# Shaping a minibinder for a Bacillales post-transcriptional regulator

The binder covers a helical surface of its target, a post-transcriptional regulator from Bacillales, where aromatic and aliphatic side chains lie beside polar and charged ones. All structures and outcomes here are computed predictions, and experiments might show something different.

Target sequence: MESKYNSKLKKQQERELLDEYHKLVTEQALEPLYQSFIEWKQGELPYFELTERIHLFHKKNQEIYKDFEYTGRQELVLLAKMKLGRLTKEEILEYSWLLERWGYEDNNS

Starting binder: MSPEVERRYDEAYREFDRVLADRDRLTLEELRARLGAVYDALQPILDLARRIGDEEGFHVVRRLQSSVGAVYAIVSKLIAEEQ

Predicted structure:
Amino acid sequence: MESKYNSKLKKQQERELLDEYHKLVTEQALEPLYQSFIEWKQGELPYFELTERIHLFHKKNQEIYKDFEYTGRQELVLLAKMKLGRLTKEEILEYSWLLERWGYEDNNS
Amino acid sequence: MSPEVERRYDEAYREFDRVLADRDRLTLEELRARLGAVYDALQPILDLARRIGDEEGFHVVRRLQSSVGAVYAIVSKLIAEEQ
Repeated sequence: MESKYNSKLKKQQERELLDEYHKLVTEQALEPLYQSFIEWKQGELPYFELTERIHLFHKKNQEIYKDFEYTGRQELVLLAKMKLGRLTKEEILEYSWLLERWGYEDNNS
Repeated sequence: MSPEVERRYDEAYREFDRVLADRDRLTLEELRARLGAVYDALQPILDLARRIGDEEGFHVVRRLQSSVGAVYAIVSKLIAEEQ
């Protein structure tokens, strides 16, 4: 009972974490598009160029959705923790080889 | 992807492109309203894909709806900044 309850809570927390990470990645991809809208509004970007940049954003957004649809859940949870700054010391030690491949830098040094 | 979901998706995508082609003639509020209409028009297509079990079609339509929503949010931010 308690183990099953704790597993349910862990899965809920993982879903919330992955939702937060998906939002972060999407917001990062949106920043260049937001700047393009500003340029367009200022008269510095022609309309056909803004349309192309919207299509490029859509292509990137499709890639983001596919990453969250197809990447294995446990690997994705660890990556989300790394990017959101929520790795525990135990996780850093246990997965150091993978985190180094992902470019993790320990800021304590 | 089922032919009916694909046909309706293509129609919605063309409307999205039409909104983008018209944007220089629109106020930001009109642009947001037209983007919202595209977003809303995609929902019945998602519902259809789910009902007939077209998982590929569902994901394709969902990704477009997400992108339209993101553009809607940018325009909303620009509107708020004018005030």

The 83-residue minibinder meets this surface mainly through helices 1 and 3. Each candidate carries substitutions in the binder and is compared with the current lead, initially the starting design.

## Helix 1 and the far end of helix 3

Changing arginine 23 to tryptophan and leucine 78 to alanine is predicted to make the binder far less sticky. In the lead, Arg23 on helix 1 rests against the target's Trp40, Tyr47 and Leu50, while Leu78 on helix 3 covers target Phe37. The candidate has no reliable bound structure, and neither substitution can be singled out.

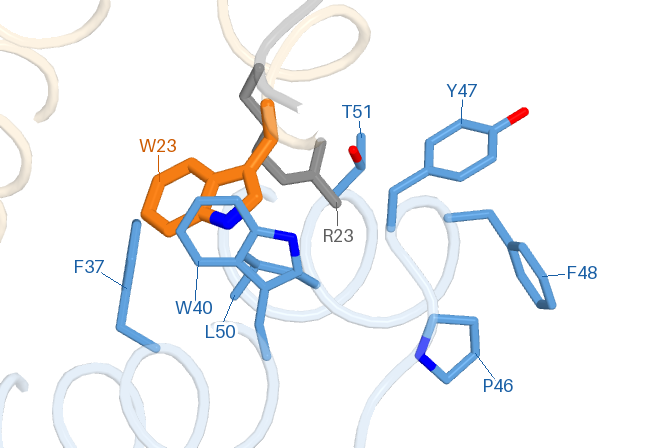
Arginine 23 (gray) to tryptophan (orange), overlaid on the lead's pose, with target residues including Trp40 and Tyr47 in blue. Only one of the repeated predictions is pictured each time, with dashes for its possible hydrogen bonds; the text follows the consensus of the predictions, so the two can differ.

For glutamate 81 to aspartate with glutamate 82 to arginine, the computed verdict is roughly neutral for binding. At the end of helix 3, Asp81 preserves a hydrogen bond to target Tyr34, but Arg82 gives up the salt bridge to target Lys41. That bridge may therefore be dispensable.

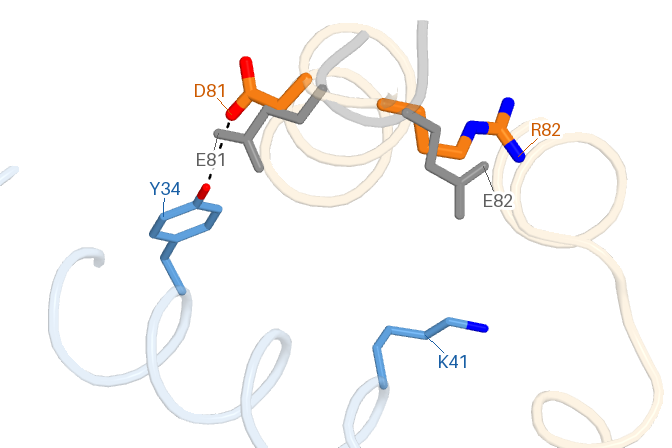
Glutamate 81 to aspartate and glutamate 82 to arginine, beside target Tyr34 and Lys41.

With arginine 23 to tyrosine in place, predicted binding rises, and this candidate becomes the current lead. Tyrosine keeps arginine's packing partners and its hydrogen bonds to target Thr51 and the Tyr47 backbone, and also bonds to the Thr51 backbone. Its ring may fit this patch with less flexibility to lose.

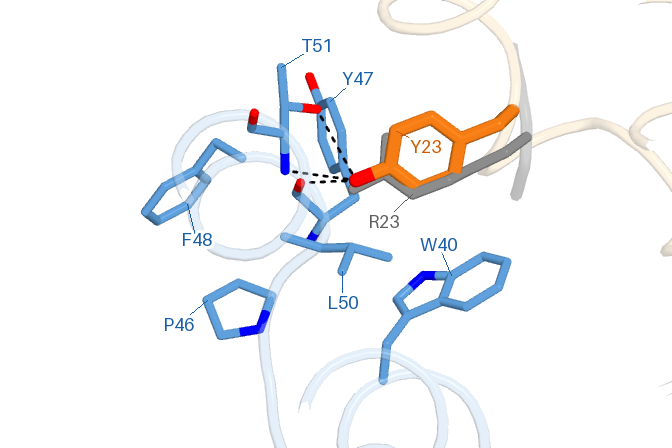
Arginine 23 to tyrosine, among target Trp40, Tyr47, Leu50 and Thr51.

## The hydrophobic patch and its borders

In the candidate combining phenylalanine 16 to alanine, serine 66 to glutamine and isoleucine 74 to valine, modelled recognition of the target is far poorer. In the lead, Phe16 grazes target Ile54, Ser66 hydrogen-bonds to target Asn61 and Tyr65, and Ile74 nestles among target Leu30, Leu33, Tyr34 and Phe37. Lost packing or crowding by glutamine could be responsible, but no dependable pose emerges.

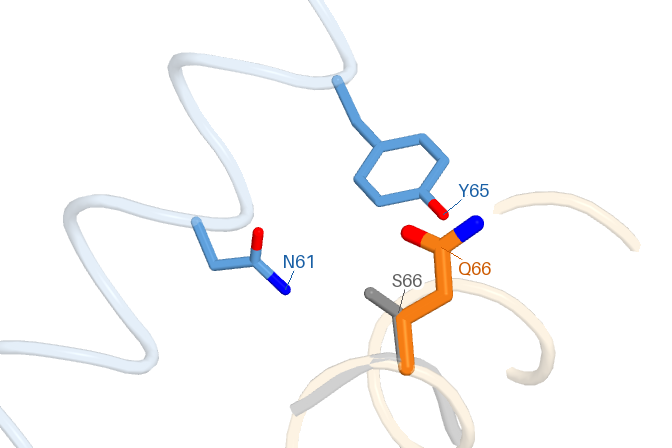
Serine 66 to glutamine, overlaid on the lead's pose near target Asn61 and Tyr65.

Arginine 62 to histidine with leucine 78 to lysine renders the binder far less sticky in the prediction. Beforehand, Arg62 lies against target Tyr65, and Leu78 against target Tyr34 and Phe37. The candidate cannot be placed with confidence. Both replacements of Leu78 accompany large losses, suggesting that its hydrophobic packing matters, though neither is tested alone.

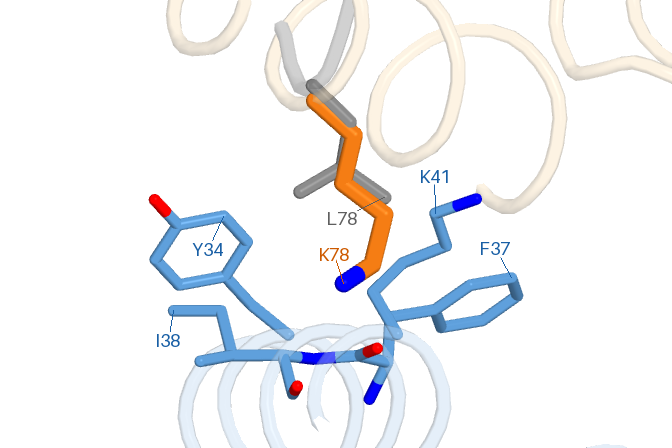
Leucine 78 to lysine, overlaid on the lead's pose near target Tyr34, Phe37 and Lys41.

Aspartate 24 to lysine with valine 75 to isoleucine is computed to be strongly destabilizing for binding. Lys24 still touches target Tyr47 but loses the hydrogen bond to target Trp40, whose ring NH needs an acceptor that lysine's side chain lacks. Ile75 presses more fully against target Phe37 than valine does, so added bulk could also contribute.

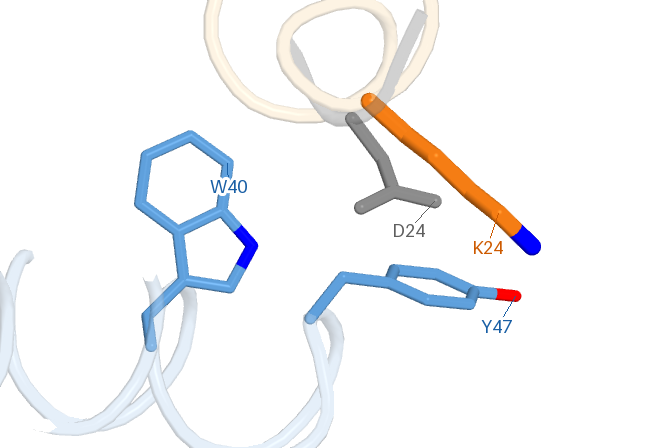
Aspartate 24 to lysine, beside target Trp40 and Tyr47.

With phenylalanine 16 to histidine alone, predicted binding falls sharply. No trustworthy pose results, and Phe16's faint contact with target Ile54 hardly explains the loss. Perhaps the nonpolar ring supports the binder's own fold, which would also fit the earlier alanine result.

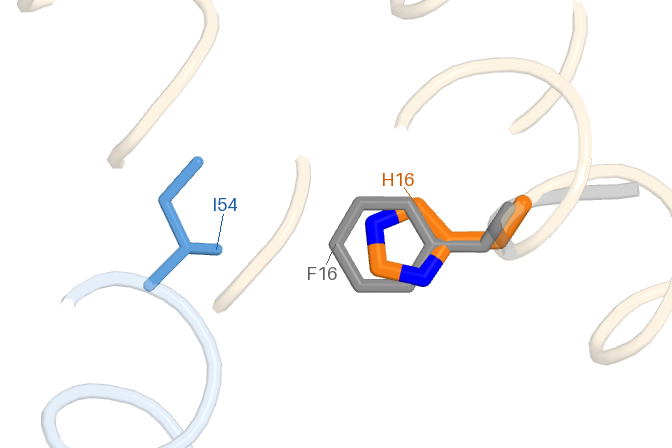
Phenylalanine 16 to histidine, overlaid on the lead's pose near target Ile54.

## Around the target's His58 and Trp40

In the candidate with histidine 59 to arginine and serine 67 to threonine, predicted recognition is better, and both substitutions carry forward. On helix 3, Arg59 stays against target Glu69 without histidine's hydrogen bond. Thr67 retains serine's hydrogen bonds to target His58 and Asn61 and also reaches target Phe57. Its extra methyl group may help, though its effect is not isolated.

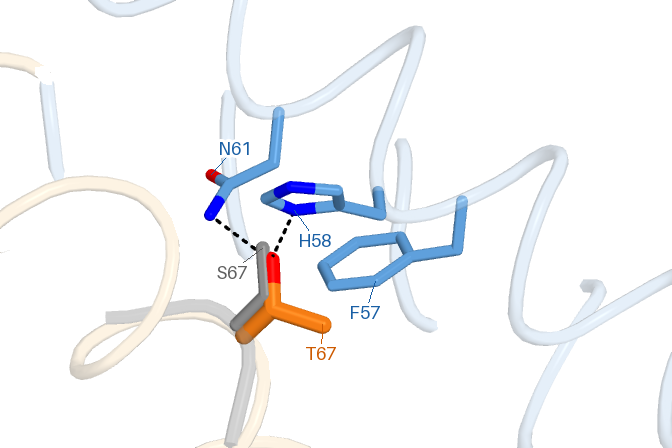
Serine 67 to threonine, beside target Phe57, His58 and Asn61.

Together, tyrosine 13 to arginine, tyrosine 23 to isoleucine and tyrosine 72 to arginine are predicted to make the binder stickier, giving a new lead. Arg13 only brushes target His55 and His58, whereas tyrosine rests against the latter. Ile23 keeps target Trp40 and Tyr47 as partners but sheds tyrosine's hydrogen bonds, and position 72 makes no lasting contact before or after. Binder Asp24 regains a hydrogen bond to target Trp40, while binder Asp17 loses its bond to target His55. These contacts do not readily explain the gain.

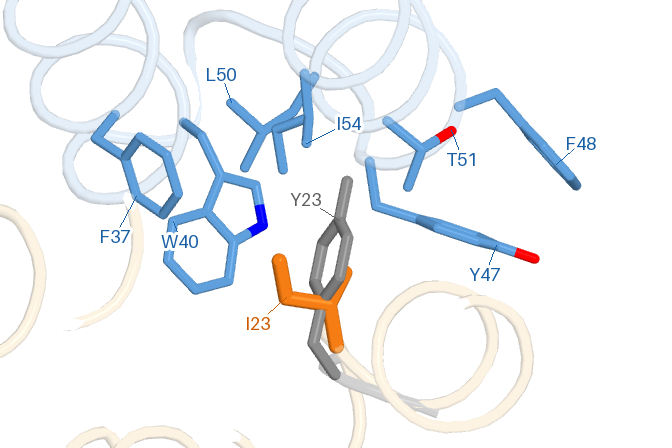
Tyrosine 23 to isoleucine, among target Trp40, Tyr47, Leu50 and Thr51.

## Along helix 3 and its neighbors

For arginine 63 to tryptophan with glutamate 81 to arginine, the predicted effect on binding is about neutral, so the lead stands. Trp63 still lies along target Gln62, Tyr65 and Lys66. The salt bridges from binder positions 62 and 63 to target Glu69 disappear, perhaps offset by less repulsion from Lys66. Arg81 trades the hydrogen bond to target Tyr34 for contact with target Ile38.

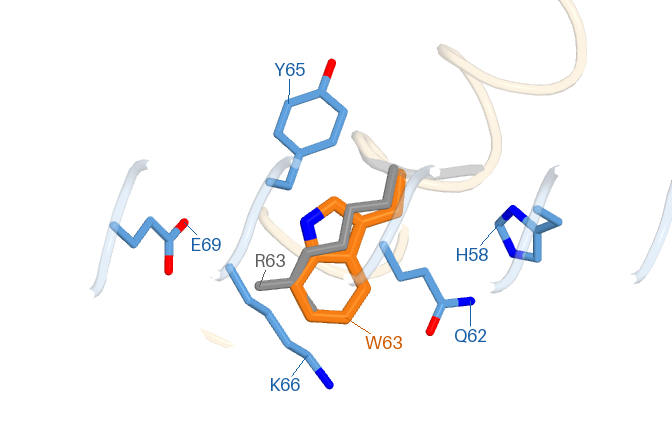
Arginine 63 to tryptophan, near target Gln62, Tyr65, Lys66 and Glu69.

With arginine 62 to isoleucine, valine 71 to phenylalanine and glutamate 82 to aspartate in place, modelled binding falls. Ile62 loses the salt bridge to target Glu69 and most contact with target Tyr65. The larger Phe71 meets target Ile54 instead of Phe37, while Asp82 maintains the bridge to target Lys41. The first two substitutions seem the likelier causes.

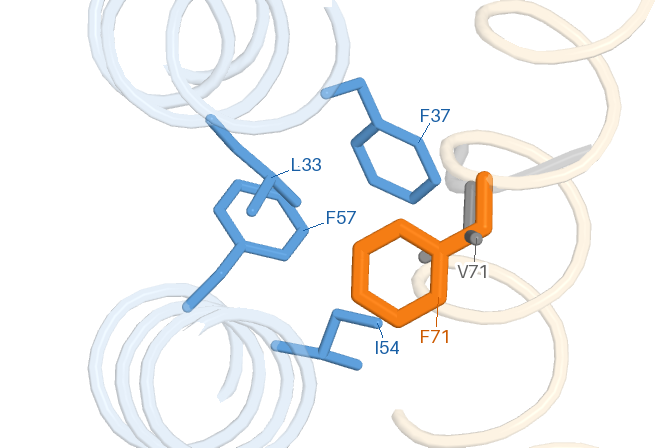
Valine 71 to phenylalanine, among target Leu33, Phe37, Ile54 and Phe57.

In the candidate carrying arginine 59 to lysine, leucine 64 to serine and glutamate 82 to aspartate, computed recognition is essentially intact, and the lead is unchanged. Lys59 and Asp82 conserve their charges and their respective target partners, Glu69 and Lys41. Ser64 scarcely reaches target His58, suggesting that leucine's packing there adds little.

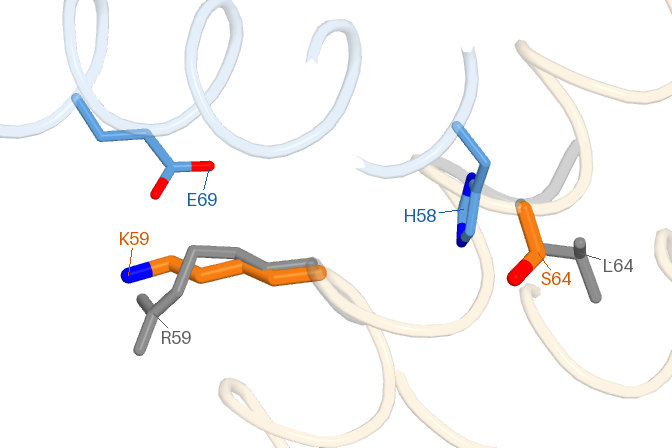
Arginine 59 to lysine and leucine 64 to serine, near target Glu69 and His58.

Aspartate 24 to asparagine with threonine 67 to serine leaves the binder about as sticky in the model, and neither is kept. Asn24 still hydrogen-bonds to target Trp40, so an acceptor may matter more than a negative charge. Ser67 keeps its hydrogen bonds but loses contact with target Phe57, which cautions against crediting threonine alone for the earlier gain.

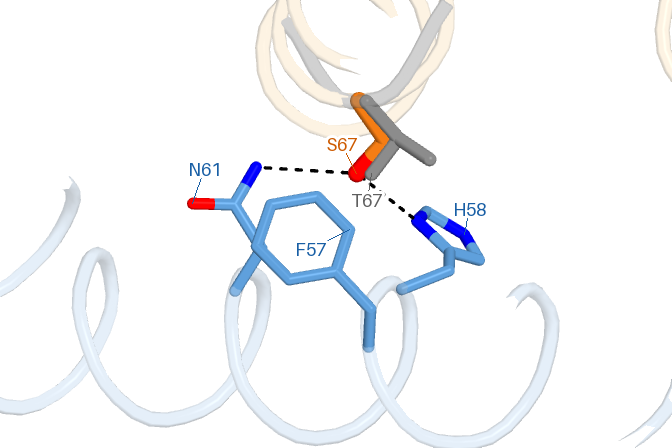
Threonine 67 to serine, beside target Phe57, His58 and Asn61.

For arginine 63 to alanine, the computed verdict is roughly neutral, and the lead keeps arginine. Ala63 still touches target Gln62 and Tyr65, and a backbone hydrogen bond links it to target Asn61. The salt bridges to target Glu69 vanish, as does binder Ser66's bond to Tyr65. As with tryptophan, the result suggests a tolerant position.

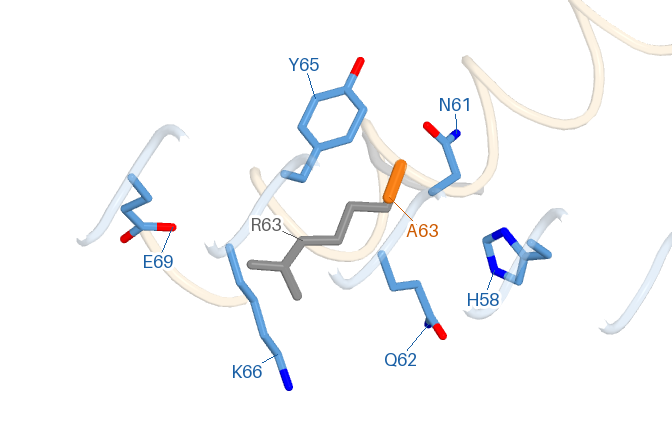
Arginine 63 to alanine, near target Asn61, Gln62, Tyr65 and Glu69.

With serine 66 to methionine in place, predicted binding drops. Methionine remains against target Tyr65 but loses serine's hydrogen bonds to that residue and target Asn61. A small hydroxyl side chain seems to suit this site, consistent with the earlier candidate containing glutamine.

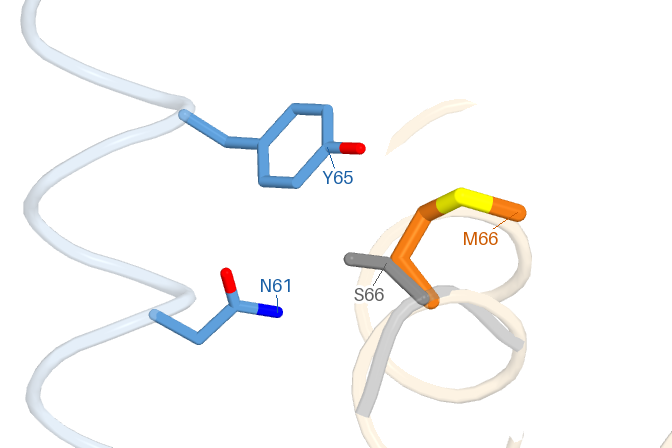
Serine 66 to methionine, beside target Asn61 and Tyr65.

In the candidate with alanine 21 to valine and leucine 64 to histidine, expected recognition is about the same, and neither carries forward. Position 21 on helix 1 only skims target Tyr47 either way. His64 adds a hydrogen bond to target His58, possibly just repaying the cost of displacing water.

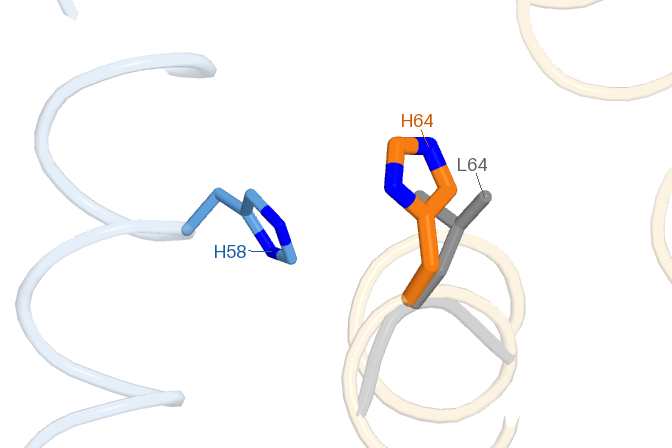
Leucine 64 to histidine, beside target His58.

## The whole interface

The best design combines tyrosine 13 to arginine, arginine 23 to isoleucine, histidine 59 to arginine, serine 67 to threonine and tyrosine 72 to arginine. Its interface is confidently modelled, and its predicted binding is far better than the starting design's.

Final binder: MSPEVERRYDEARREFDRVLADIDRLTLEELRARLGAVYDALQPILDLARRIGDEEGFRVVRRLQSTVGAVRAIVSKLIAEEQ

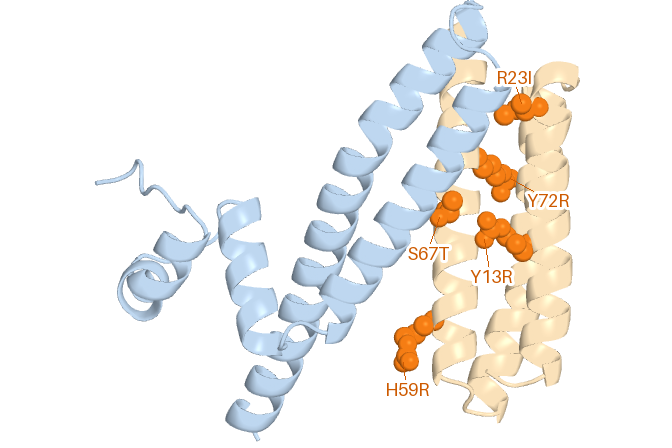
The final complex, with the target pale blue, the binder pale orange and side chains that differ from the start as orange spheres.

The predictions favor aliphatic side chains at binder positions 71, 74 and 78 around target Phe37, although that evidence comes from combined substitutions. They also favor small hydroxyl residues facing target Asn61: serine at 66, and threonine or serine at 67. On helix 1, they favor phenylalanine at 16, isoleucine or tyrosine at 23 against target Trp40 and Tyr47, and a hydrogen-bond acceptor at 24.

Binder positions 63, 64, 81 and 82 appear tolerant, and 59 accepts arginine or lysine. The clearest substitutions to avoid are histidine at 16 and methionine at 66. More tentatively, the predictions disfavor tryptophan at 23, lysine at 24, replacing Arg62, enlarging Val71 or Val75, trimming Ile74, and shrinking or charging Leu78.